Shaping a nanobody against an Arsenophonus phage tail assembly chaperone

How does a binder grip a surface that mixes oily patches with polar groups already well served by water? This site on the phage tail assembly chaperone from Arsenophonus combines helices, a strand and charged loops. Covering its nonpolar parts is generally favorable, but each polar group buried along the way needs a new hydrogen-bond partner. All structures here are computer models, and the effects on binding are predicted from them rather than measured.

Target sequence: MAKFTLIPKPTFKANVLIPVAGKKEPEVVTFTFNHKAMSELETMREMPIDEFYQQIIADWAIEEPYHADNLKLLFDNYPPAASAISTTYYSELLGQREKNS

Starting nanobody: QVQLVESGGALVQPGGSLRLSCAASGFTNIVYTDSWYRQAPGKEREWVAAIFSGGGWTSYEDSVKGRFTISRDDARNTVYLQMNSLKPEDTAVYYCARLTVNRGKPKLYWGQGTQVTVSS

The predicted pose of the binder on its target:
């Protein structure tokens, strides 16, 4: 088993729920994210938004290849995707747990 | 336990304004996205606007840009949709939704909806 260390693995995977116009159920897309320290993320809040997403995303499970032009296409065609990615990314970094309800 | 409750829907004339509210309760998440969706008669539910809990990040569907504003009052755990320059095509049931992710498990919560009717 991986030993706990002060330096985390450089990437982690998480599922992102992307609402799609005309569909009742959101699509689930797996992303590979770059780990960033919380102090680094705080300074990144001032960078251009498209640059921010390029910094935190390492790869995705979409058939089309991951690169900057296709990321822009995702956001152009699926406007809810950006906030969904942000919510997933920060929730995973903070270890957020759902209360039992 | 968790709940989203919309309010503020009404009948309004074209060109009018309306503010919708969505009160959230029972949530303990500090990271989430709140969204408004709408569903017109005979149509599928469609996304309208979103606001990230971390502040500053809002987004809008093209047809409402410049007319609708999403905002949040953290003290009241309430999200708002200010709708200006209303048109008949804005007639729909408006739903509040909250997206949370807990240990890699995303979940989308829905309110009951509030009716907005834009008509003479």
């Amino acid at each position: 088993m991986a030993k706990f260390t002060l330096i985390p693995k450089p990437t982690f995977k998480a599922n992102v729920l992307i609402p799609v116009a005309g569909k009742k159920e959101p699509e689930v897309v797996t992303f590979t994210f770059n780990h960033k320290a919380m102090s680094e993320l705080e300074t990144m809040r001032e960078m251009p938004i498209d640059e921010f997403y390029q910094q935190i995303i390492a790869d995705w499970a979409i058939e089309e290849p991951y690169h900057a032009d296709n990321l822009k296409l995702l956001f152009d065609n699926y406007p809810p995707a950006a906030s969904a990615i942000s919510t997933t990314y920060y929730s995973e970094l903070l270890g957020q747990r759902e209360k039992n309800s | 336990q968790v709940q989203l409750v919309e309010s503020g829907g009404a009948l309004v004339q074209p060109g009018g304004s309306l503010r919708l509210s969505c009160a959230a309760s029972g949530f303990t998440n500090i990271v989430y996205t709140d969204s408004w969706y709408r569903q017109a008669p005979g149509k599928e539910r469609e996304w309208v606007a979103a606001i990230f809990s971390g502040g500053g990040w809002t987004s809008y569907e093209d047809s409402v840009k410049g007319r609708f504003t999403i905002s949040r009052d953290d003290a009241r755990n309430t999200v708002y949709l200010q709708m200006n320059s209303l048109k008949p095509e804005d007639t729909a049931v408006y739903y509040c939704a909250r997206l949370t992710v807990n240990r890699g498990k995303p979940k989308l919560y829905w309110g009951q909806g509030t009716q907005v009717t834009v008509s003479s």

Residues are numbered sequentially along each chain, without an antibody numbering scheme. The nanobody's three binding loops, CDR1, CDR2 and CDR3, meet on the target helix that carries T87 and Y90. CDR1 and CDR3 also reach the target loop around Q96, and CDR3 touches the strand at L17. Each trial alters the parent sequence, meaning the best design so far, and is compared with it.

What does V101Y, a large aromatic ring in CDR3, do?

Result: Predicted binding is much weaker. The binder's valine nestles against target T87, T88 and S91 while its backbone hydrogen-bonds to Q96. The variant cannot be placed reliably on the target, perhaps because tyrosine is too bulky for that space.

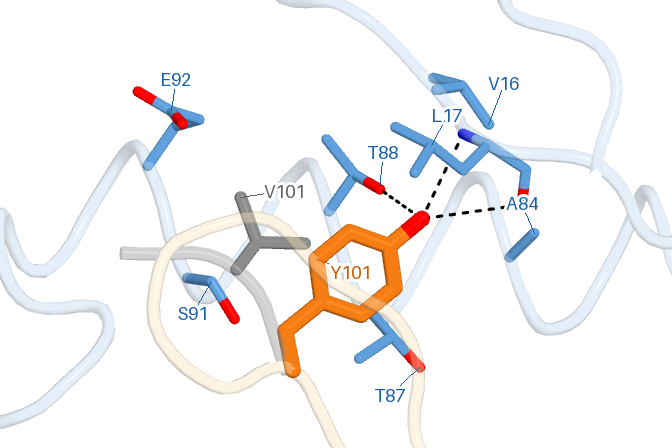
V101Y beside target T87, T88 and S91, with the old side chain gray, the new one orange and target residues blue. Throughout, dashed lines are the polar contacts of just the one model drawn; only those that persist from model to model count as bonds in the text.

How does F52Y, which adds just a hydroxyl in CDR2, fare?

Result: The modelled interface deteriorates. Binder F52 lies against target S86, T87 and Y90. The tyrosine variant's position is uncertain, but its hydroxyl may lack room or a partner.

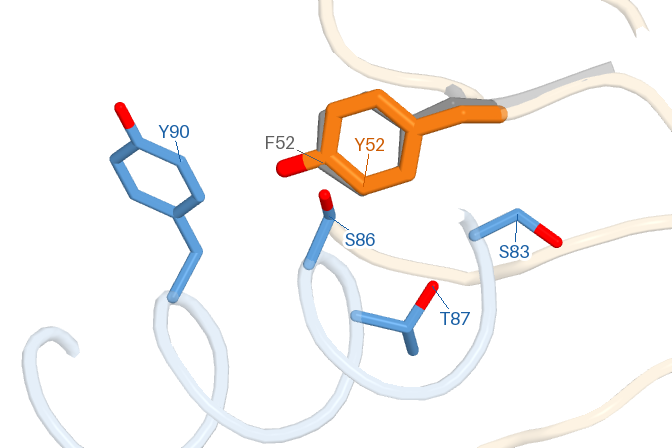
F52Y with target S86, T87 and Y90.

What follows from putting a positive charge in CDR3 with N102R?

Result: Predicted binding is weaker. Binder N102 touches target Q96, R97 and E98 and hydrogen-bonds to the E98 backbone. Arginine yields no dependable arrangement, so it is only an inference that a shorter side chain suits this loop better.

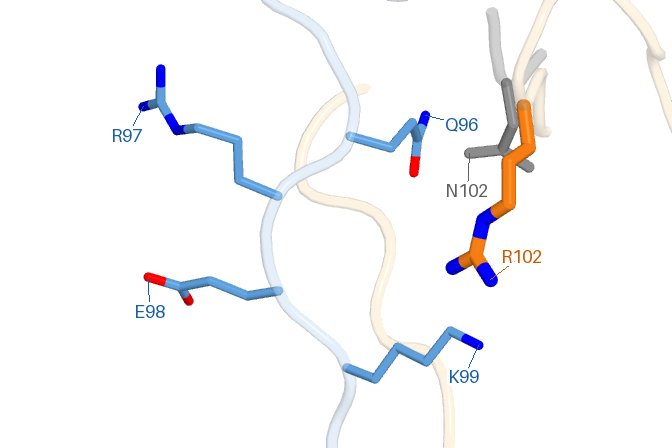
N102R beside target Q96, R97 and E98.

And what about a positive charge further along CDR3, with Y109K?

Result: Predicted binding is about the same, and the parent sequence stays. Binder Y109 only grazes target E98, and lysine finds no lasting partner. Elsewhere, binder T28 gains a hydrogen bond to the target K99 backbone and binder P106 meets target N15, without net benefit.

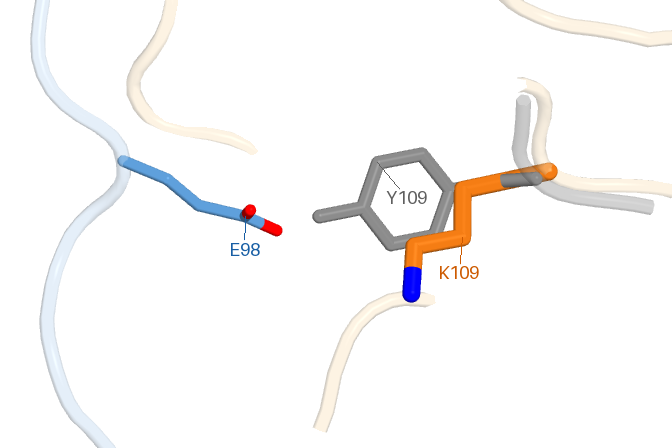
Y109K near target E98.

What happens when T33I/F52L puts aliphatic side chains in CDR1 and CDR2?

Result: The modelled interface deteriorates sharply. Binder T33 hydrogen-bonds to target T87 and the S83 backbone, which isoleucine's side chain cannot do, while leucine removes the ring beside target Y90. No reliable placement emerges, and the blame cannot be divided between the substitutions.

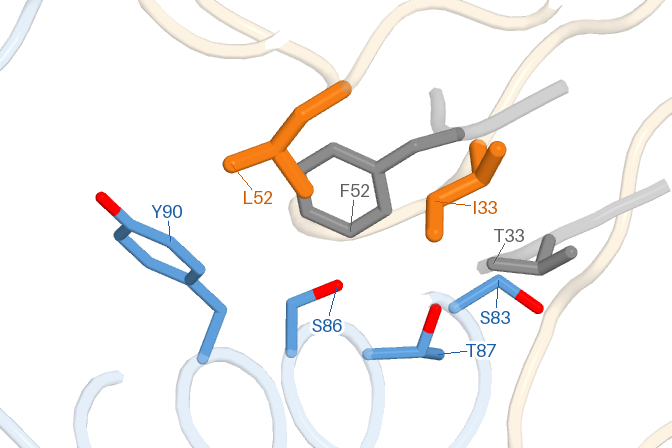
T33I/F52L with target S83, S86, T87 and Y90.

How does CDR3 respond when G104T gives a glycine a side chain?

Result: Binding is predicted to be weaker. Binder G104 uses its backbone to hydrogen-bond to target E92. The variant's contacts are uncertain, though threonine, which branches close to the backbone, may restrict the loop's shape.

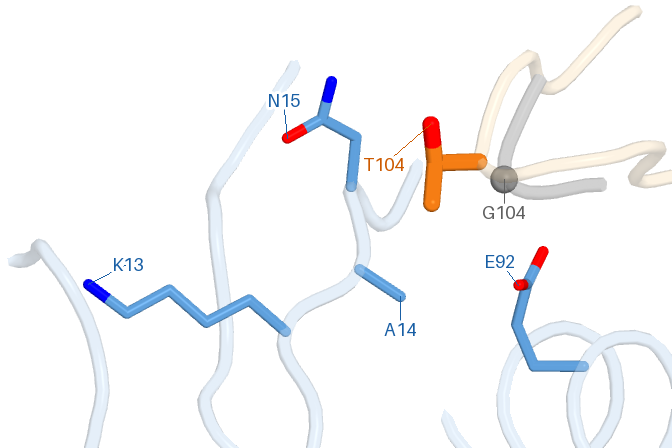
G104T near target A14, N15 and E92.

What does the long, charged side chain of V101K do?

Result: Predicted binding is far weaker. The model finds no trustworthy fit for this variant. Lysine probably cannot reproduce valine's compact contact with target T87, T88 and S91, and burying its charge would be costly.

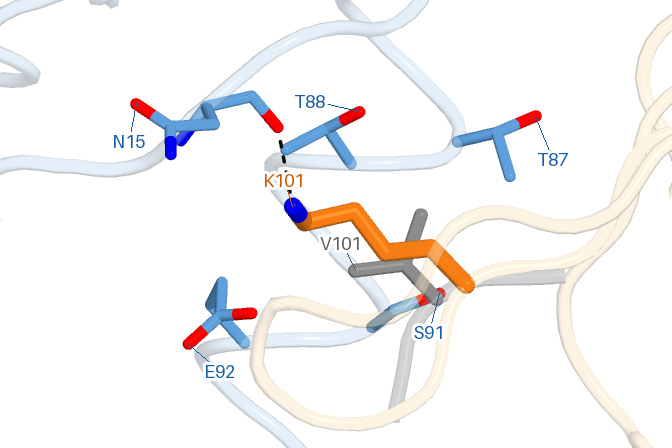
V101K among target T87, T88, S91 and E92.

What if G104N puts an amide in CDR3?

Result: The modelled interface improves greatly, and G104N enters the parent sequence. Binder N104 keeps the backbone hydrogen bond to target E92, rests against A14, N15 and E92, and hydrogen-bonds with N15 through both backbone and side chain. Asparagine tolerates many of the backbone shapes that glycine adopts, and its amide appears to fasten CDR3 to the target strand.

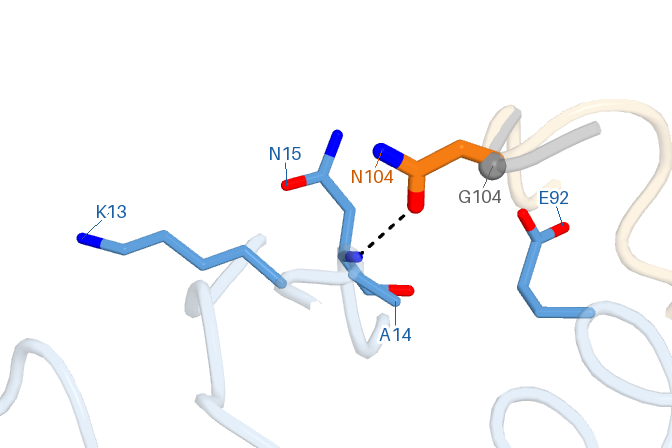
G104N with target A14, N15 and E92.

How does Y32D, exchanging a CDR1 ring for an acid, turn out?

Result: Predicted binding is much weaker. Binder Y32 only brushes target T87, and the variant has no dependable placement, so contacts do not explain the loss. The ring may support the nanobody's own loop structure.

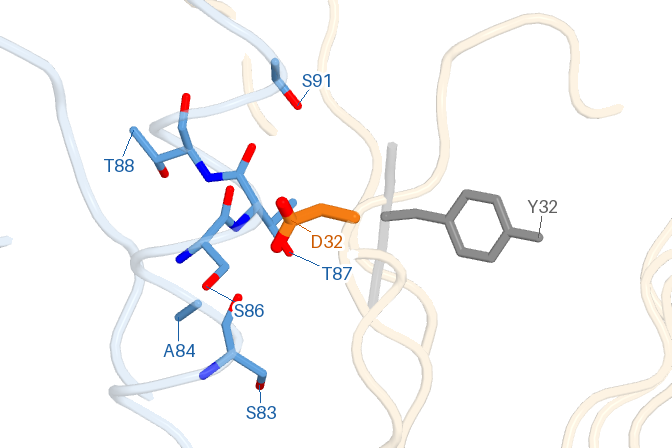
Y32D, laid onto the earlier design's pose, near target S83 and T87.

What comes of the CDR1 pair T28D/Y32A?

Result: The modelled interface deteriorates severely. Binder T28 and Y32 make only glancing contact with target K99 and T87, respectively, and the variant's arrangement is unresolved. A structural role for Y32 would fit both trials at that position, but T28D could also contribute.

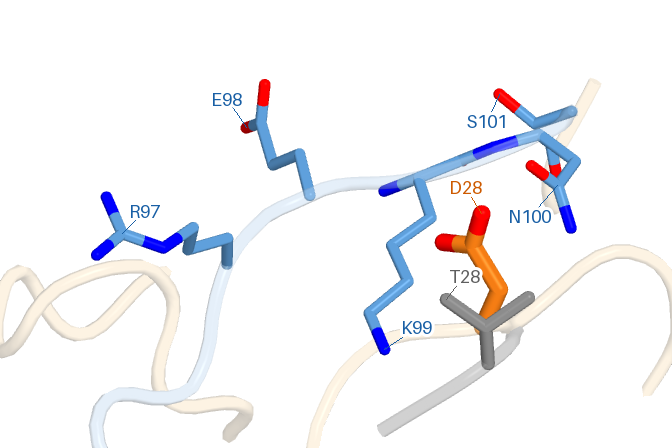
T28D, laid onto the earlier design's pose, near target E98 and K99.

What is the effect of adding a ring to CDR2 with G55F?

Result: Predicted binding is stronger, and the substitution is carried forward. The glycine has no consistent contact, whereas phenylalanine lies against target R45 and Y90. An aromatic face suits both arginine and tyrosine, so the gain plausibly comes from covering more of this patch.

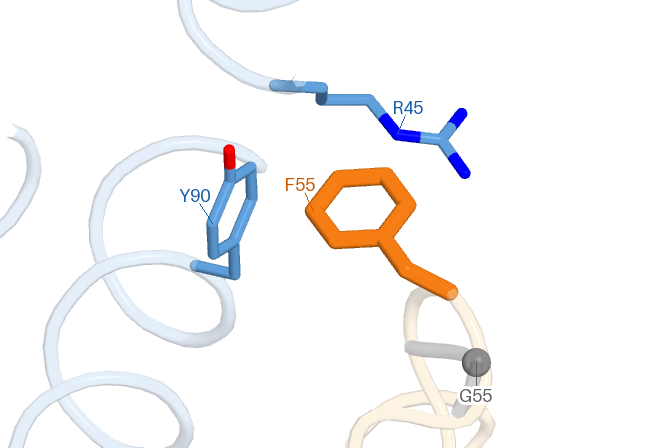
G55F beside target R45 and Y90.

How does N29D, turning a CDR1 amide into an acid, compare?

Result: Predicted binding is far weaker. Binder N29 scarcely reaches target N100, while aspartate hydrogen-bonds to both Q96 and N100. However, binder N104 loses its backbone hydrogen bond to target N15. That loss, or the cost of stripping water from a charge, may outweigh the local gains.

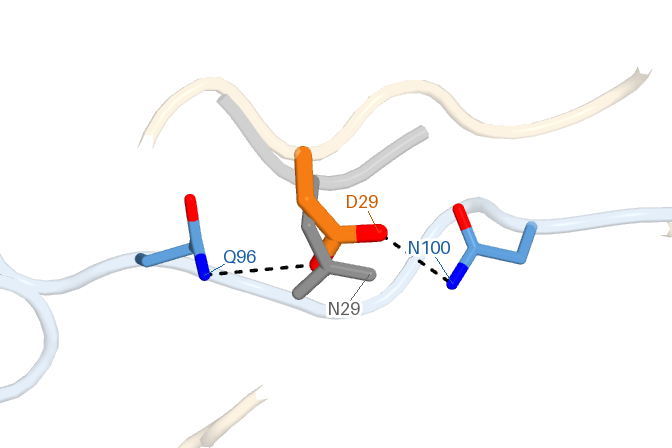
N29D with target Q96 and N100.

What happens when N102S/N104G shrinks two CDR3 residues?

Result: The modelled interface deteriorates greatly. Serine hydrogen-bonds to the target backbone at Q96 and E98, and binder T100 gains a bond to E98. Glycine, though, gives up target A14 and N15, while binder Y37 and P106 lose touch with target P19 and N15, respectively. Undoing G104N is a likely cause, although N102S is not tested alone.

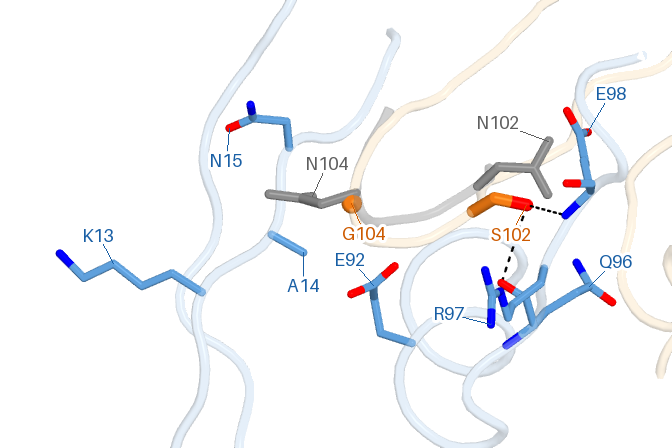
N102S/N104G with target A14, N15, E92, Q96 and E98.

What do the neighboring CDR2 substitutions G54L/F55Y bring?

Result: The modelled interface improves, and both join the parent sequence. Leucine reaches target Y90 from a position that had no stable contact. Tyrosine preserves the ring's contacts with target R45 and Y90 and adds a hydrogen bond to Y90. Either change, or both, could account for the gain.

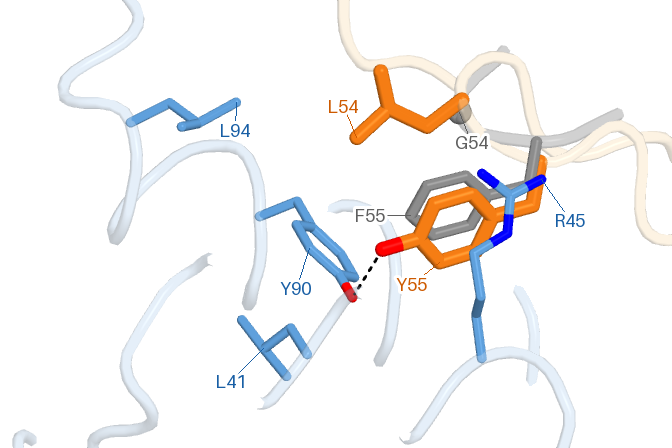
G54L/F55Y near target L41, R45, Y90 and L94.

How does N104T, trading one small polar residue for another, fare?

Result: Binding is predicted to be much weaker. Threonine touches target E92 and retains the backbone hydrogen bond to it, but the contacts with A14 and N15 disappear. Polarity alone seems insufficient here, since reaching the strand apparently takes the length and geometry of the amide.

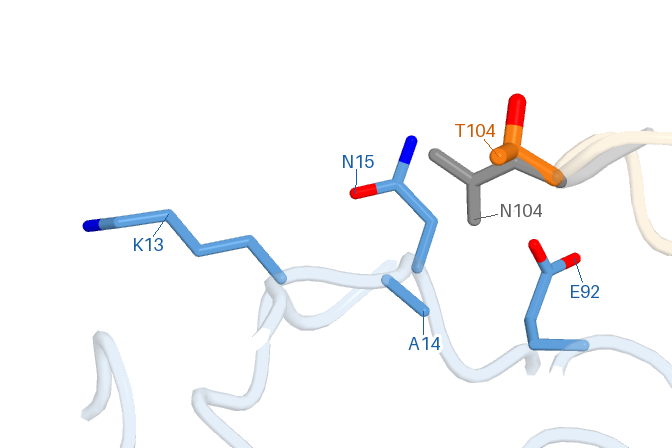
N104T beside target A14, N15 and E92.

What does N102R do in the current parent sequence?

Result: Predicted binding is again weaker. Arginine forms a salt bridge with target E98 in place of asparagine's bond to that residue's backbone, and binder V31 gains contact with target Q96. Yet binder V101 and R103 lose their backbone hydrogen bonds to Q96, and binder L108 leaves target L17. The charge pair seems to come at the expense of the loop's overall fit.

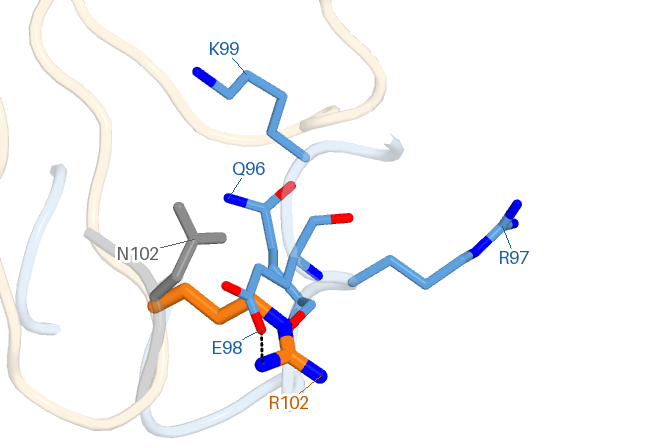
N102R with target Q96, R97, E98 and K99.

What follows from W57G/V101N, which removes a CDR2 ring and adds a CDR3 amide?

Result: The modelled interface is about as good as before, so the parent sequence is retained. Glycine loses tryptophan's contacts with target R45, I49 and F52. Asparagine gives up some of valine's packing but keeps the backbone bond to target Q96 and adds hydrogen bonds to T88, S91 and the N15 backbone. A gain may offset a loss, or both substitutions may be nearly neutral.

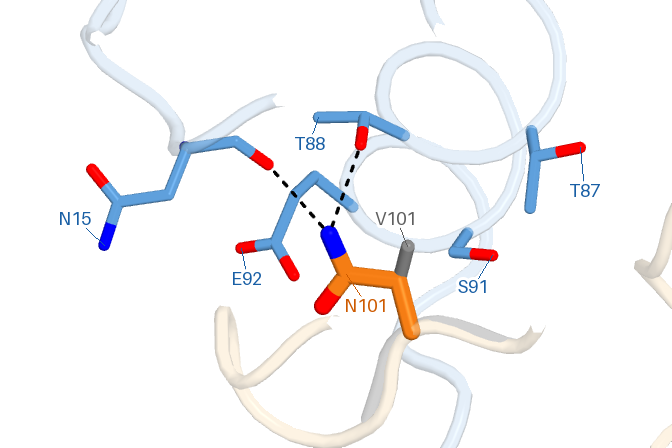
V101N among target N15, T88 and S91.

How does T33N, replacing a CDR1 hydroxyl with an amide, play out?

Result: The modelled interface deteriorates. Asparagine touches target S83 and T87 and hydrogen-bonds to S83, but threonine's bonds to the S83 backbone and to T87 are gone. The shorter hydroxyl side chain appears better spaced to bridge this turn of helix.

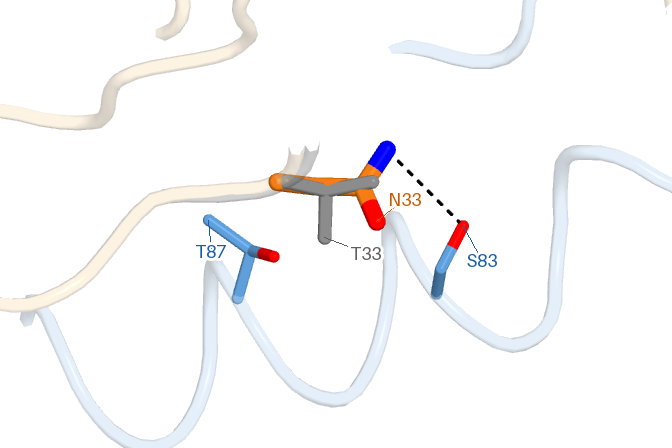
T33N with target S83 and T87.

The best design in the series carries G54L/G55Y/G104N, and its predicted binding is far stronger than that of the starting nanobody, with a confidently modelled interface.

Final nanobody: QVQLVESGGALVQPGGSLRLSCAASGFTNIVYTDSWYRQAPGKEREWVAAIFSLYGWTSYEDSVKGRFTISRDDARNTVYLQMNSLKPEDTAVYYCARLTVNRNKPKLYWGQGTQVTVSS

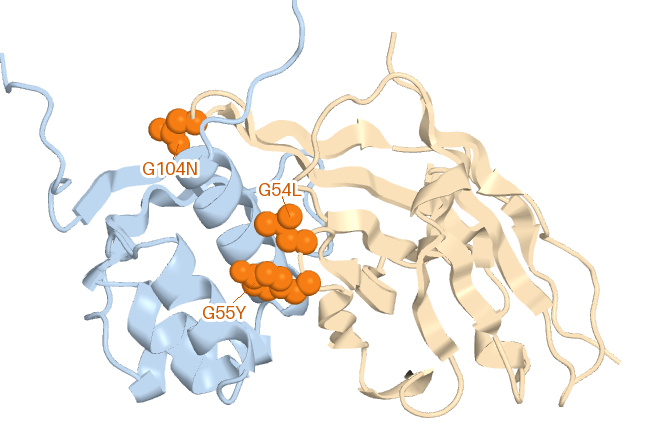
The whole final complex, with the target pale blue, the binder pale orange and side chains that differ from the start as orange spheres.

What, then, does this target want from a binder? Along its central helix, the predictions favor a close fit: threonine at binder position 33 to bridge target S83 and T87, phenylalanine at binder position 52, and a compact residue at 101. Valine serves there, and asparagine is tolerated at least alongside W57G. Around target R45 and Y90, they favor an aromatic residue at binder position 55, with the binder pair L54 and Y55 ranking best. At the target strand, they favor asparagine at binder position 104, whose hydrogen bonds to target N15 accompany the largest predicted gain.

The predictions also favor keeping binder N29, Y32 and N102, along with the backbone hydrogen bonds to target Q96. They argue against tyrosine or lysine at binder position 101, threonine at 104, arginine at 102, tyrosine at 52, asparagine at 33, and aspartate at 29 or 32. A new hydrogen bond or salt bridge is best judged together with whatever it displaces elsewhere in the modelled interface.